Engineer: The target is a DUF2560 family protein from Enterobacterales, possibly just one domain of it. Its site is a mostly helical surface with an adjoining loop, and the binder is a 93-residue minibinder.

Target sequence: MSKQITLEEVLAGMNDTATKNYAMTELLMQTFSAFAVSTGNKEAIADFIKSTSTTGELVEAHEHAKNVFLKVLDSVKVIPEQKN

Starting binder: MDVKKLSLKEKIEIYEKVVKTINKLKKENKEMVDKKPDKKTFTLNLGGGPSSGDKVKVEVDTKIAPLDFEPNQNKLFDKIAKLLYEKLFIDNN

Predicted structure:
């Protein structure tokens, strides 16, 4: 590293990256779930998520991601476009 | 900056600035999470039809967090503050 930065700048940069990753993950899960449900693919996508697995040190993180994704998918409701 | 060359006053100032920054970031993260709406609506054009009446609205619960973002960041910040304290005040290099 050829430039000096403060610890405060490192912490702020680290947190900014984490925030952006969180927002991107949220957007992807919500958008994909909305499309999956609205196209009649909810159960096919849920089955795929349930069938995935990994090994090694990422097992806990992977299982957590599956559970969250399934909850987001289950939360989607299709609302008929009607005006009364 | 070499830790061995810092006075006690300088070590305290560094630690306090970092802790102040950590507390600011914790507060900002909490506010971001607390400001999220309960629900988000997507409007989808699935039929290729251009306009009114053939669009589909879907509603998604936004309080289902994809990660435990705030608690995990707080744990990381607490670990960093602990390691910094140890480096500045405990380690005998």
């Amino acid at each position: 590293m050829s430039k000096q930065i403060t610890l405060e700048e490192v912490l702020a940069g680290m947190n900014d990256t984490a925030t952006k990753n969180y927002a991107m993950t949220e957007l992807l899960m919500q958008t994909f779930s909305a499309f999956a449900v609205s196209t009649g693919n909810k159960e096919a996508i849920a089955d795929f998520i349930k069938s995935t697995s990994t090994t090694g040190e990422l097992v806990e993180a992977h299982e957590h991601a599956k559970n969250v994704f399934l909850k987001v998918l289950d939360s989607v409701k299709v609302i008929p476009e009607q005006k009364n | 900056m070499d830790v061995k060359k810092l006075s006690l006053k300088e070590k305290i100032e560094i630690y306090e600035k970092v802790v102040k920054t950590i507390n600011k970031l914790k507060k900002e993260n909490k506010e971001m999470v607390d400001k999220k709406p309960d629900k988000k609506t997507f409007t989808l054009n699935l039929g290729g039809g251009p306009s009114s009446g053939d669009k589909v609205k879907v509603e998604v619960d936004t309080k289902i967090a994809p990660l435990d973002f705030e608690p995990n960041q707080n744990k990381l910040f607490d670990k960093i503050a602990k390691l910094l304290y140890e480096k500045l005040f405990i380690d005998n290099n």

How do they fit together?

Analyst: All structures, and all gains or losses in binding, are computed rather than measured. The binder's two helices cover the target from L7 to M29, and the second also reaches target K71 and V72. Its first strand lies against target Q30, T31 and A34, while its second pairs backbone to backbone with the target loop at K77 and I79. Each mutant is compared with the template, the best design so far.

Engineer: What does L67P do in the binder's second helix?

Analyst: The prediction stays level. Binder L67 rests against target Y22, whereas the proline has no lasting contact. Elsewhere, binder L46 gains target T39 and binder V56 gains target S38. The leucine's contact appears dispensable, and the template stays.

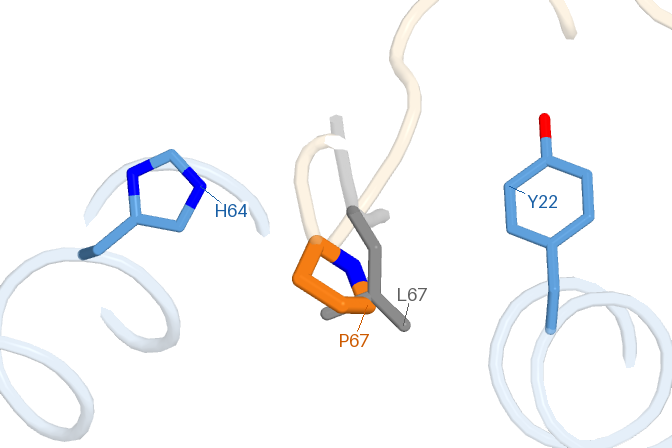
Binder edit L67P is shown with target Y22 and H64, with the old side chain gray, the new one orange and target residues blue. Dashes in these pictures mark polar contacts in a single prediction; the text counts only contacts that most of the models share.

Engineer: And G53R, in a loop?

Analyst: It makes no real difference to the modelled interaction. The glycine only grazes target E81, and the arginine finds no steady partner despite its opposite charge. Binder P66 also loses target M29. The edit is not kept.

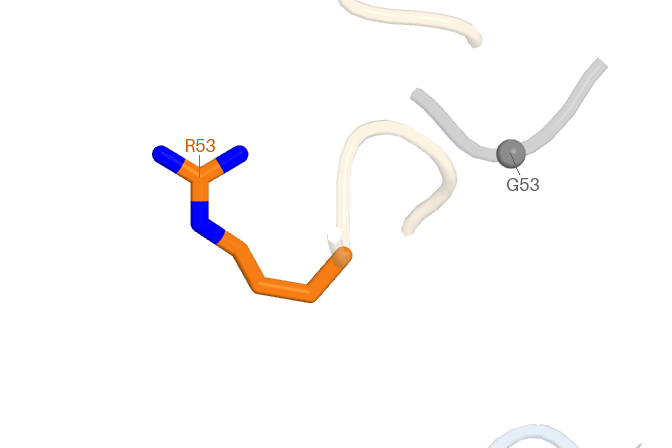
Binder edit G53R is shown with the old binder laid onto the new pose and no target residue near enough to draw.

Engineer: How does L25P + N92D fare?

Analyst: It comes out far behind in the prediction. Binder L25, in the first helix, normally nestles against target L11, A12 and N15, while loop residue N92 has no stable contact. The mutant cannot be placed reliably, so its contacts are unknown. Proline lacks the backbone hydrogen a helix needs, making L25P the likelier cause, though the edits are not separated.

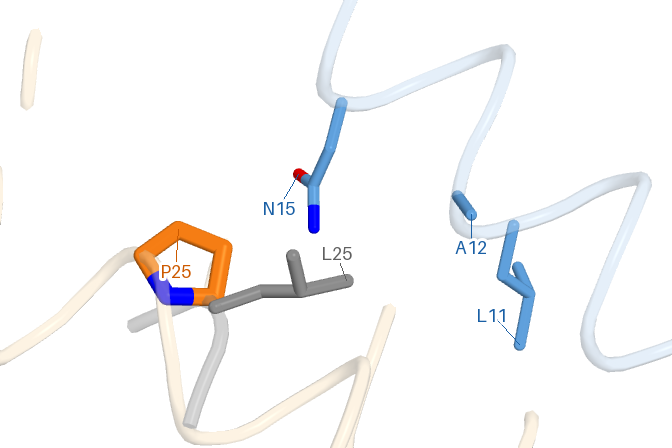
Binder edit L25P is shown with target L11, A12 and N15.

Engineer: What about K17R + F42L?

Analyst: This mutant ties with the template in the prediction. In the first helix, R17 turns a marginal contact with target E8 into a salt bridge. In the first strand, L42 only brushes target A34, where phenylalanine covers Q30, T31 and A34. A gain may cancel a loss, and neither edit is retained.

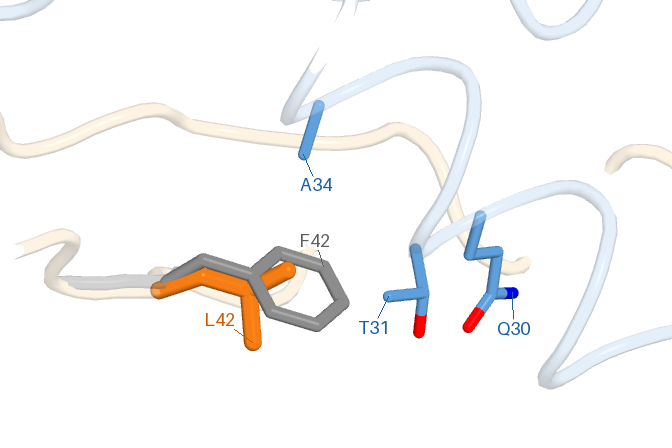
Binder edit F42L is shown with target Q30, T31 and A34.

Engineer: What happens with L44I, further along that strand?

Analyst: Predicted binding holds steady. Isoleucine keeps the leucine's contact with target A34 and adds F35, while binder V58 reaches target S38. Either hydrophobic shape seems to fit, and the template keeps leucine.

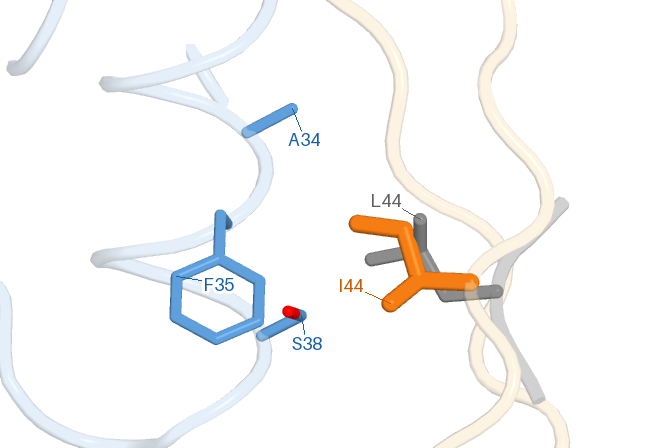
Binder edit L44I is shown with target A34, F35 and S38.

Engineer: And I14L + K55A?

Analyst: The pair comes out about even. Binder position 14, in the first helix, has no steady contact with either side chain, and trimming loop residue K55 removes only a faint touch on target E81. Binder K17, L46 and V56 pick up target E8, T39 and S38 respectively, without predicted benefit.

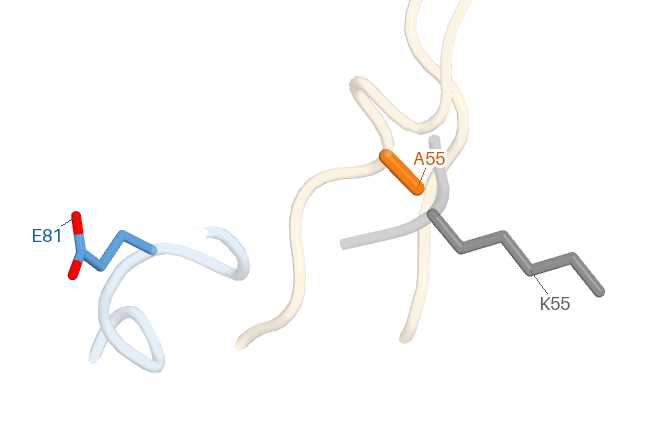
Binder edit K55A is shown with target E81.

Engineer: What does N29F do in the first helix?

Analyst: The modelled interaction gets weaker. Binder N29 hydrogen-bonds to target N15, and phenylalanine gives that up to lie against target T19 and Y22. Binder V56 gains target S38, while binder P66 loses target M29. The added nonpolar surface probably fails to replace a well-placed polar partner.

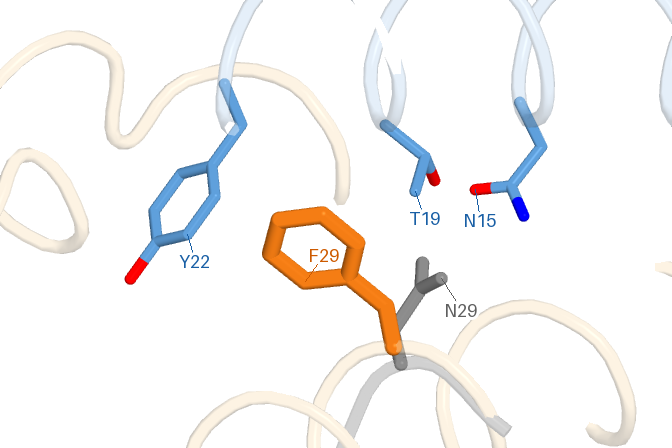
Binder edit N29F is shown with target N15, T19 and Y22.

Engineer: How about D61T, in the second strand?

Analyst: It is neither ahead nor behind. Aspartate and threonine both keep the backbone hydrogen bond to target S75, which may explain the tolerance. Binder P66 loses target Y22, T25 and E26 at no evident net cost. The starting design remains the template.

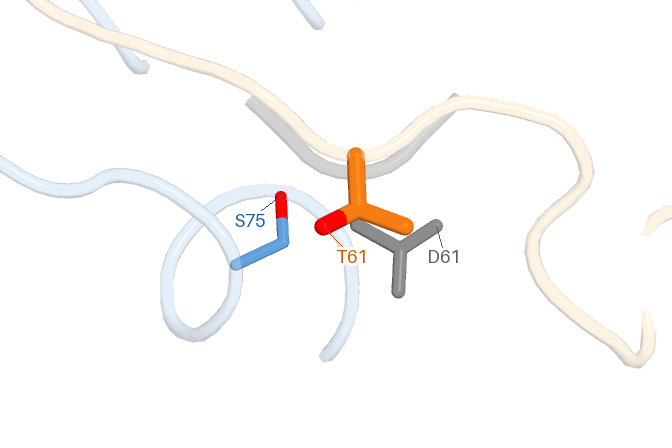
Binder edit D61T is shown with target S75.

Engineer: What comes of E59A + P66A?

Analyst: This mutant comes out ahead in the prediction and becomes the template. Binder A59 preserves the strand's backbone bond to target K77 and its contact with I79. In the second helix, P66 spans target Y22, T25, E26 and M29, whereas A66 keeps only Y22. Neighbouring binder A65 now settles against target Y22 and E26, and binder V56 meets target S38, although binder K36 loses its hydrogen bond to target Y22. Removing proline may let the helix seat better, but this pair alone cannot assign the credit.

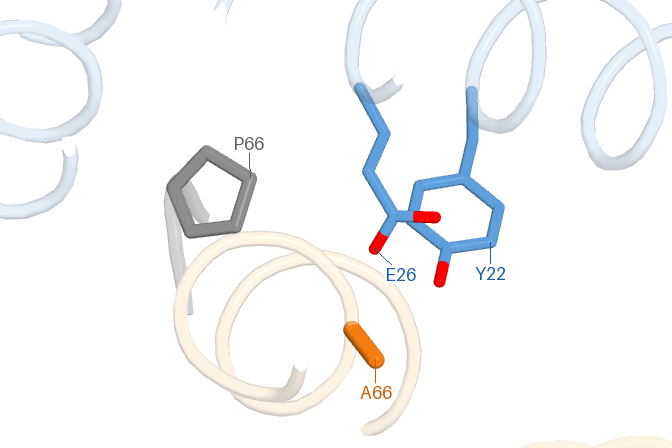
Binder edit P66A is shown with target Y22 and E26, with the old binder laid onto the new pose.

Engineer: On that template, what does L44F + V58L do?

Analyst: The modelled interaction is much the same. Binder L44 now lies against target S38, and phenylalanine adds A34 and F35. Binder L58 keeps target A34 and V76 but trades K77 and V78 for V37 and S38. The strands seem to accommodate more bulk without profiting, so neither edit stays.

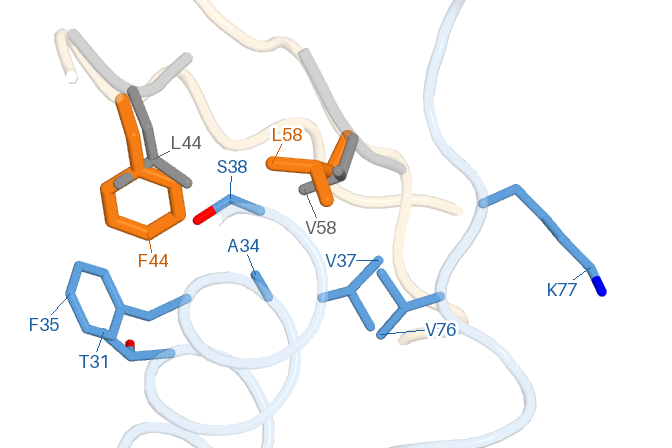
Binder edits L44F + V58L are shown with target residues including A34, F35, V37, S38 and V76.

Engineer: And Q73I, in the second helix?

Analyst: The prediction hardly moves. The glutamine's hydrogen bond to target N15 gives way to glancing contacts with N15 and A18. Binder T21 and F77 gain target L11, binder L76 gains target M14, and binder M32 loses target T19. The new packing may offset the missing bond, but the template is unchanged.

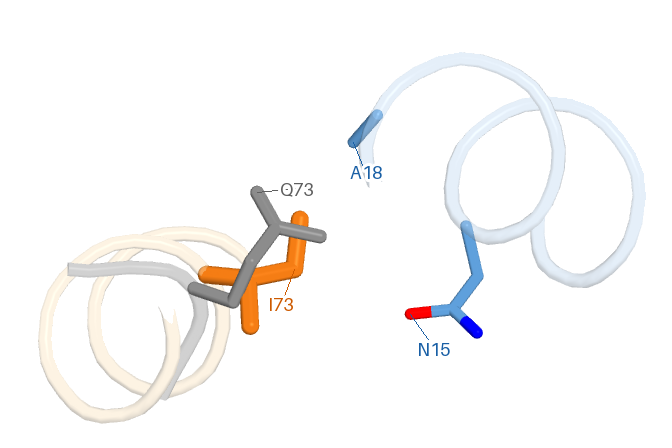
Binder edit Q73I is shown with target N15 and A18.

Engineer: Where does T41W + A66H land?

Analyst: Behind the template in the prediction. In the first strand, W41 leans on target I79, which threonine only skims, but binder K57 loses its packing there. H66 scarcely reaches target Y22, against which alanine sits snugly. Binder A65 loses that tyrosine too, and binder V56 loses target S38. Either larger side chain could be displacing its neighbours.

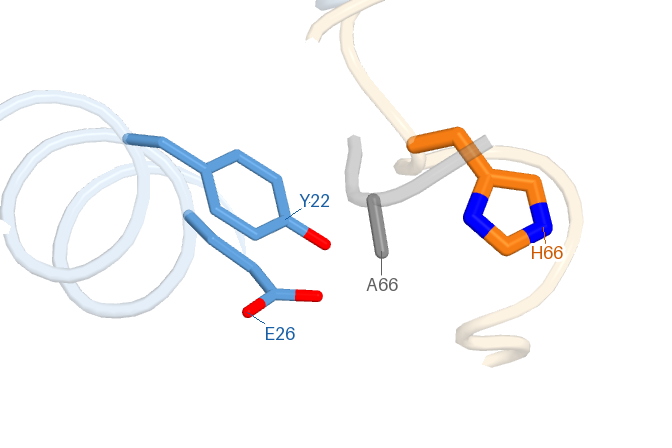
Binder edit A66H is shown with target Y22 and E26.

Engineer: What about K36R + L44T?

Analyst: Together they weaken the modelled interaction. Loop residue R36 keeps the lysine's salt bridge to target E26, while T44 retains little of the leucine's contact with target S38. Binder D68 also loses target V68. A new hydrogen bond from binder K40 to target Q30 does not rescue it, nor do binder L46 and V58 reaching target T39 and S38. Since isoleucine and phenylalanine are tolerated at 44, lost hydrophobic bulk is a plausible cause, though arginine may contribute.

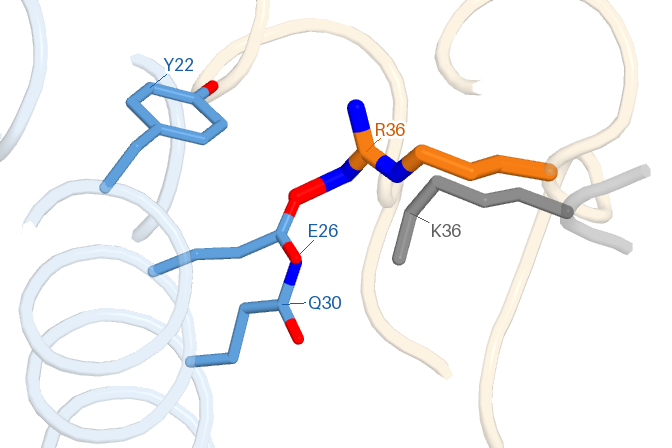
Binder edit K36R is shown with target Y22, E26 and Q30.

Engineer: How does L25N + F69Y compare?

Analyst: It draws level in the prediction and is not carried forward. Binder N25 gives up the leucine's packing against target L11 and A12, but hydrogen-bonds to the L11 backbone and still touches N15. Binder Y69 loses target A18, keeps Y22, and bonds to the T19 backbone instead of packing there. Among other shifts, binder A66 swaps packing for a backbone hydrogen bond to target Y22. Polar bonds may be substituting for nonpolar contacts, which suggests that position 25 does not strictly need leucine.

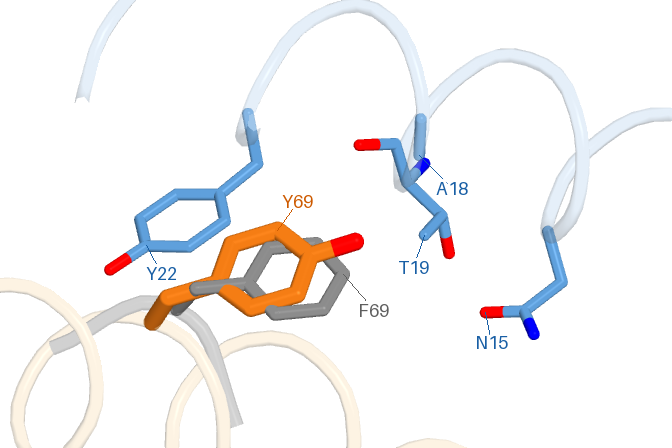
Binder edit F69Y is shown with target N15, A18, T19 and Y22.

Engineer: What does A65V do in the second helix?

Analyst: The modelled interaction gets stronger, and this becomes the template. Valine touches target Y22 and E26, just as alanine does, so new partners do not explain the gain. Its extra methyl groups probably fill the space beside the aromatic ring and the glutamate's carbon chain more completely.

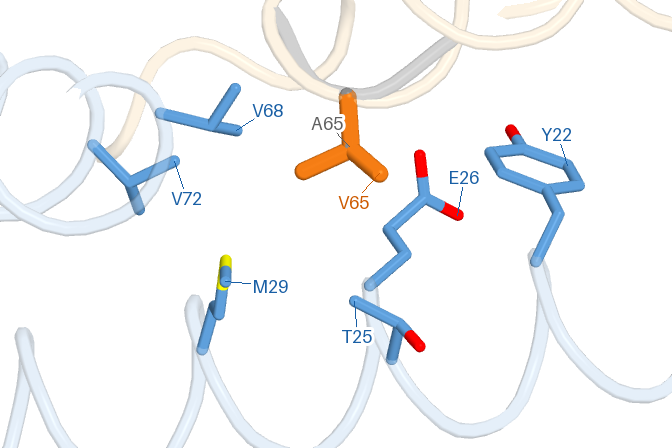
Binder edit A65V is shown with target Y22, T25, E26, M29, V68 and V72.

Engineer: And A59E, which restores the original glutamate?

Analyst: Predicted binding is essentially unchanged, so alanine stays. Both residues pair with the target K77 backbone and touch I79, and binder V58 gains target S38. Backbone pairing seems to matter more here than the side chain, pointing to P66A as the likely source of the gain from E59A + P66A.

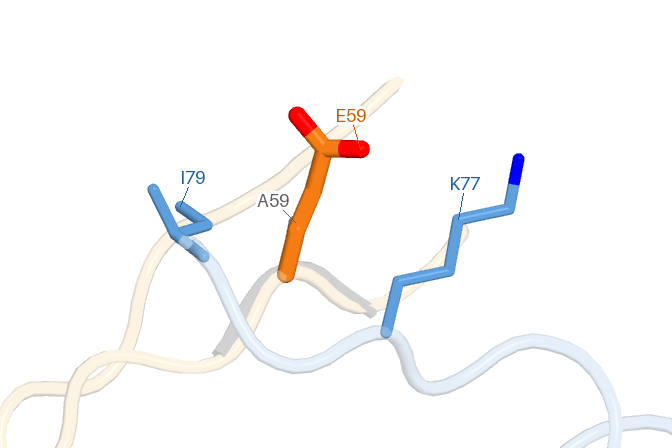
Binder edit A59E is shown with target K77 and I79.

Engineer: What happens with K17E + I22Y, both in the first helix?

Analyst: The mutant falls behind in the prediction. Where binder K17 just grazes target E8, glutamate puts like charges close together. Binder I22 rests on target L11, but the tyrosine replacing it holds no contact, although binder T21 now reaches that leucine. Repulsion, lost hydrophobic packing or both could be responsible.

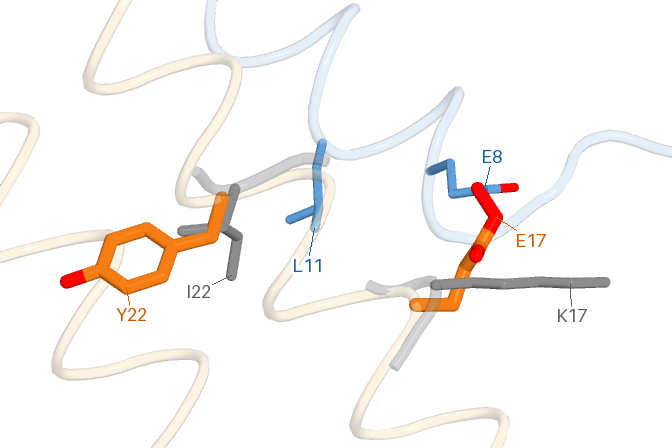
Binder edits K17E + I22Y are shown with target E8 and L11.

Engineer: And D68H + L76W, in the second helix?

Analyst: The result is a weaker modelled interaction. Binder H68 still lies against target H64 and V68 but lacks the aspartate's hydrogen bond to H64. Binder L76 brushes target M14, while tryptophan finds no stable contact. The missing bond is a reasonable explanation, though the bulky tryptophan cannot be excluded.

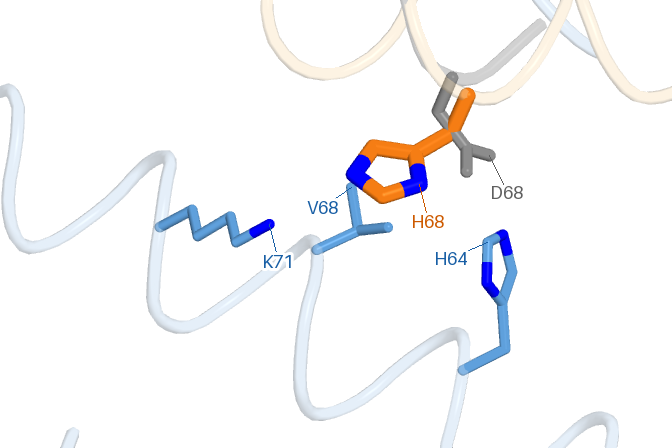
Binder edit D68H is shown with target H64, V68 and K71.

Engineer: How does I14M + K55N fare?

Analyst: It is on a par with the template, which stays. Methionine loses the isoleucine's slight touch on target L7, and binder position 55 has no steady contact either way. Both positions appear peripheral.

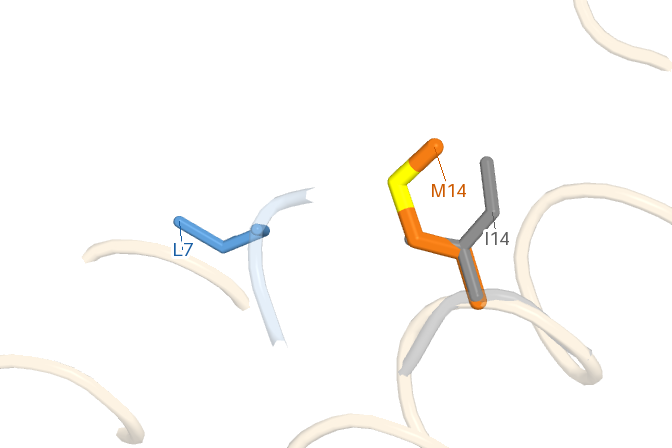
Binder edit I14M is shown with target L7.

Engineer: Which design is best overall?

Analyst: The one carrying E59A + A65V + P66A. It comes out far ahead of the start in the prediction, and its interface is modelled with confidence.

Final binder: MDVKKLSLKEKIEIYEKVVKTINKLKKENKEMVDKKPDKKTFTLNLGGGPSSGDKVKVAVDTKIVALDFEPNQNKLFDKIAKLLYEKLFIDNN

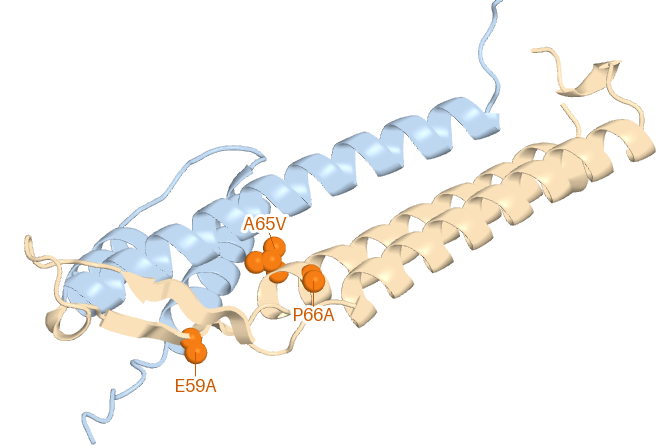
The whole final complex is shown with the target pale blue, the binder pale orange and the side chains changed by E59A + A65V + P66A as orange spheres.

Engineer: What does this target want from a binder?

Analyst: The predictions favor compact nonpolar side chains against target Y22 and E26. Valine at binder 65 has the most direct support, with alanine at 66 apparently preferable to proline or histidine. They also favor keeping binder N29 as a hydrogen-bond partner for target N15 and, less certainly, binder D68 for target H64. A positive residue at binder 36 pairs with target E26, though its removal is untested.

The modelled interface also rests on backbone bonds from binder 57, 59 and 61 to target I79, K77 and S75, with latitude in the side chains at 59 and 61. Hydrophobic residues suit binder 44 and 58, around target A34 and S38, and binder 22, against target L11. Binder 25 and 69 accept polar groups when these find hydrogen bonds.

From paired edits, and so more tentatively, the predictions argue against proline at binder 25, a negative charge at 17, tyrosine at 22 and a small polar residue at 44. They favor a close fit beside target Y22, with the surrounding hydrogen bonds intact, over simply adding bulk or contacts.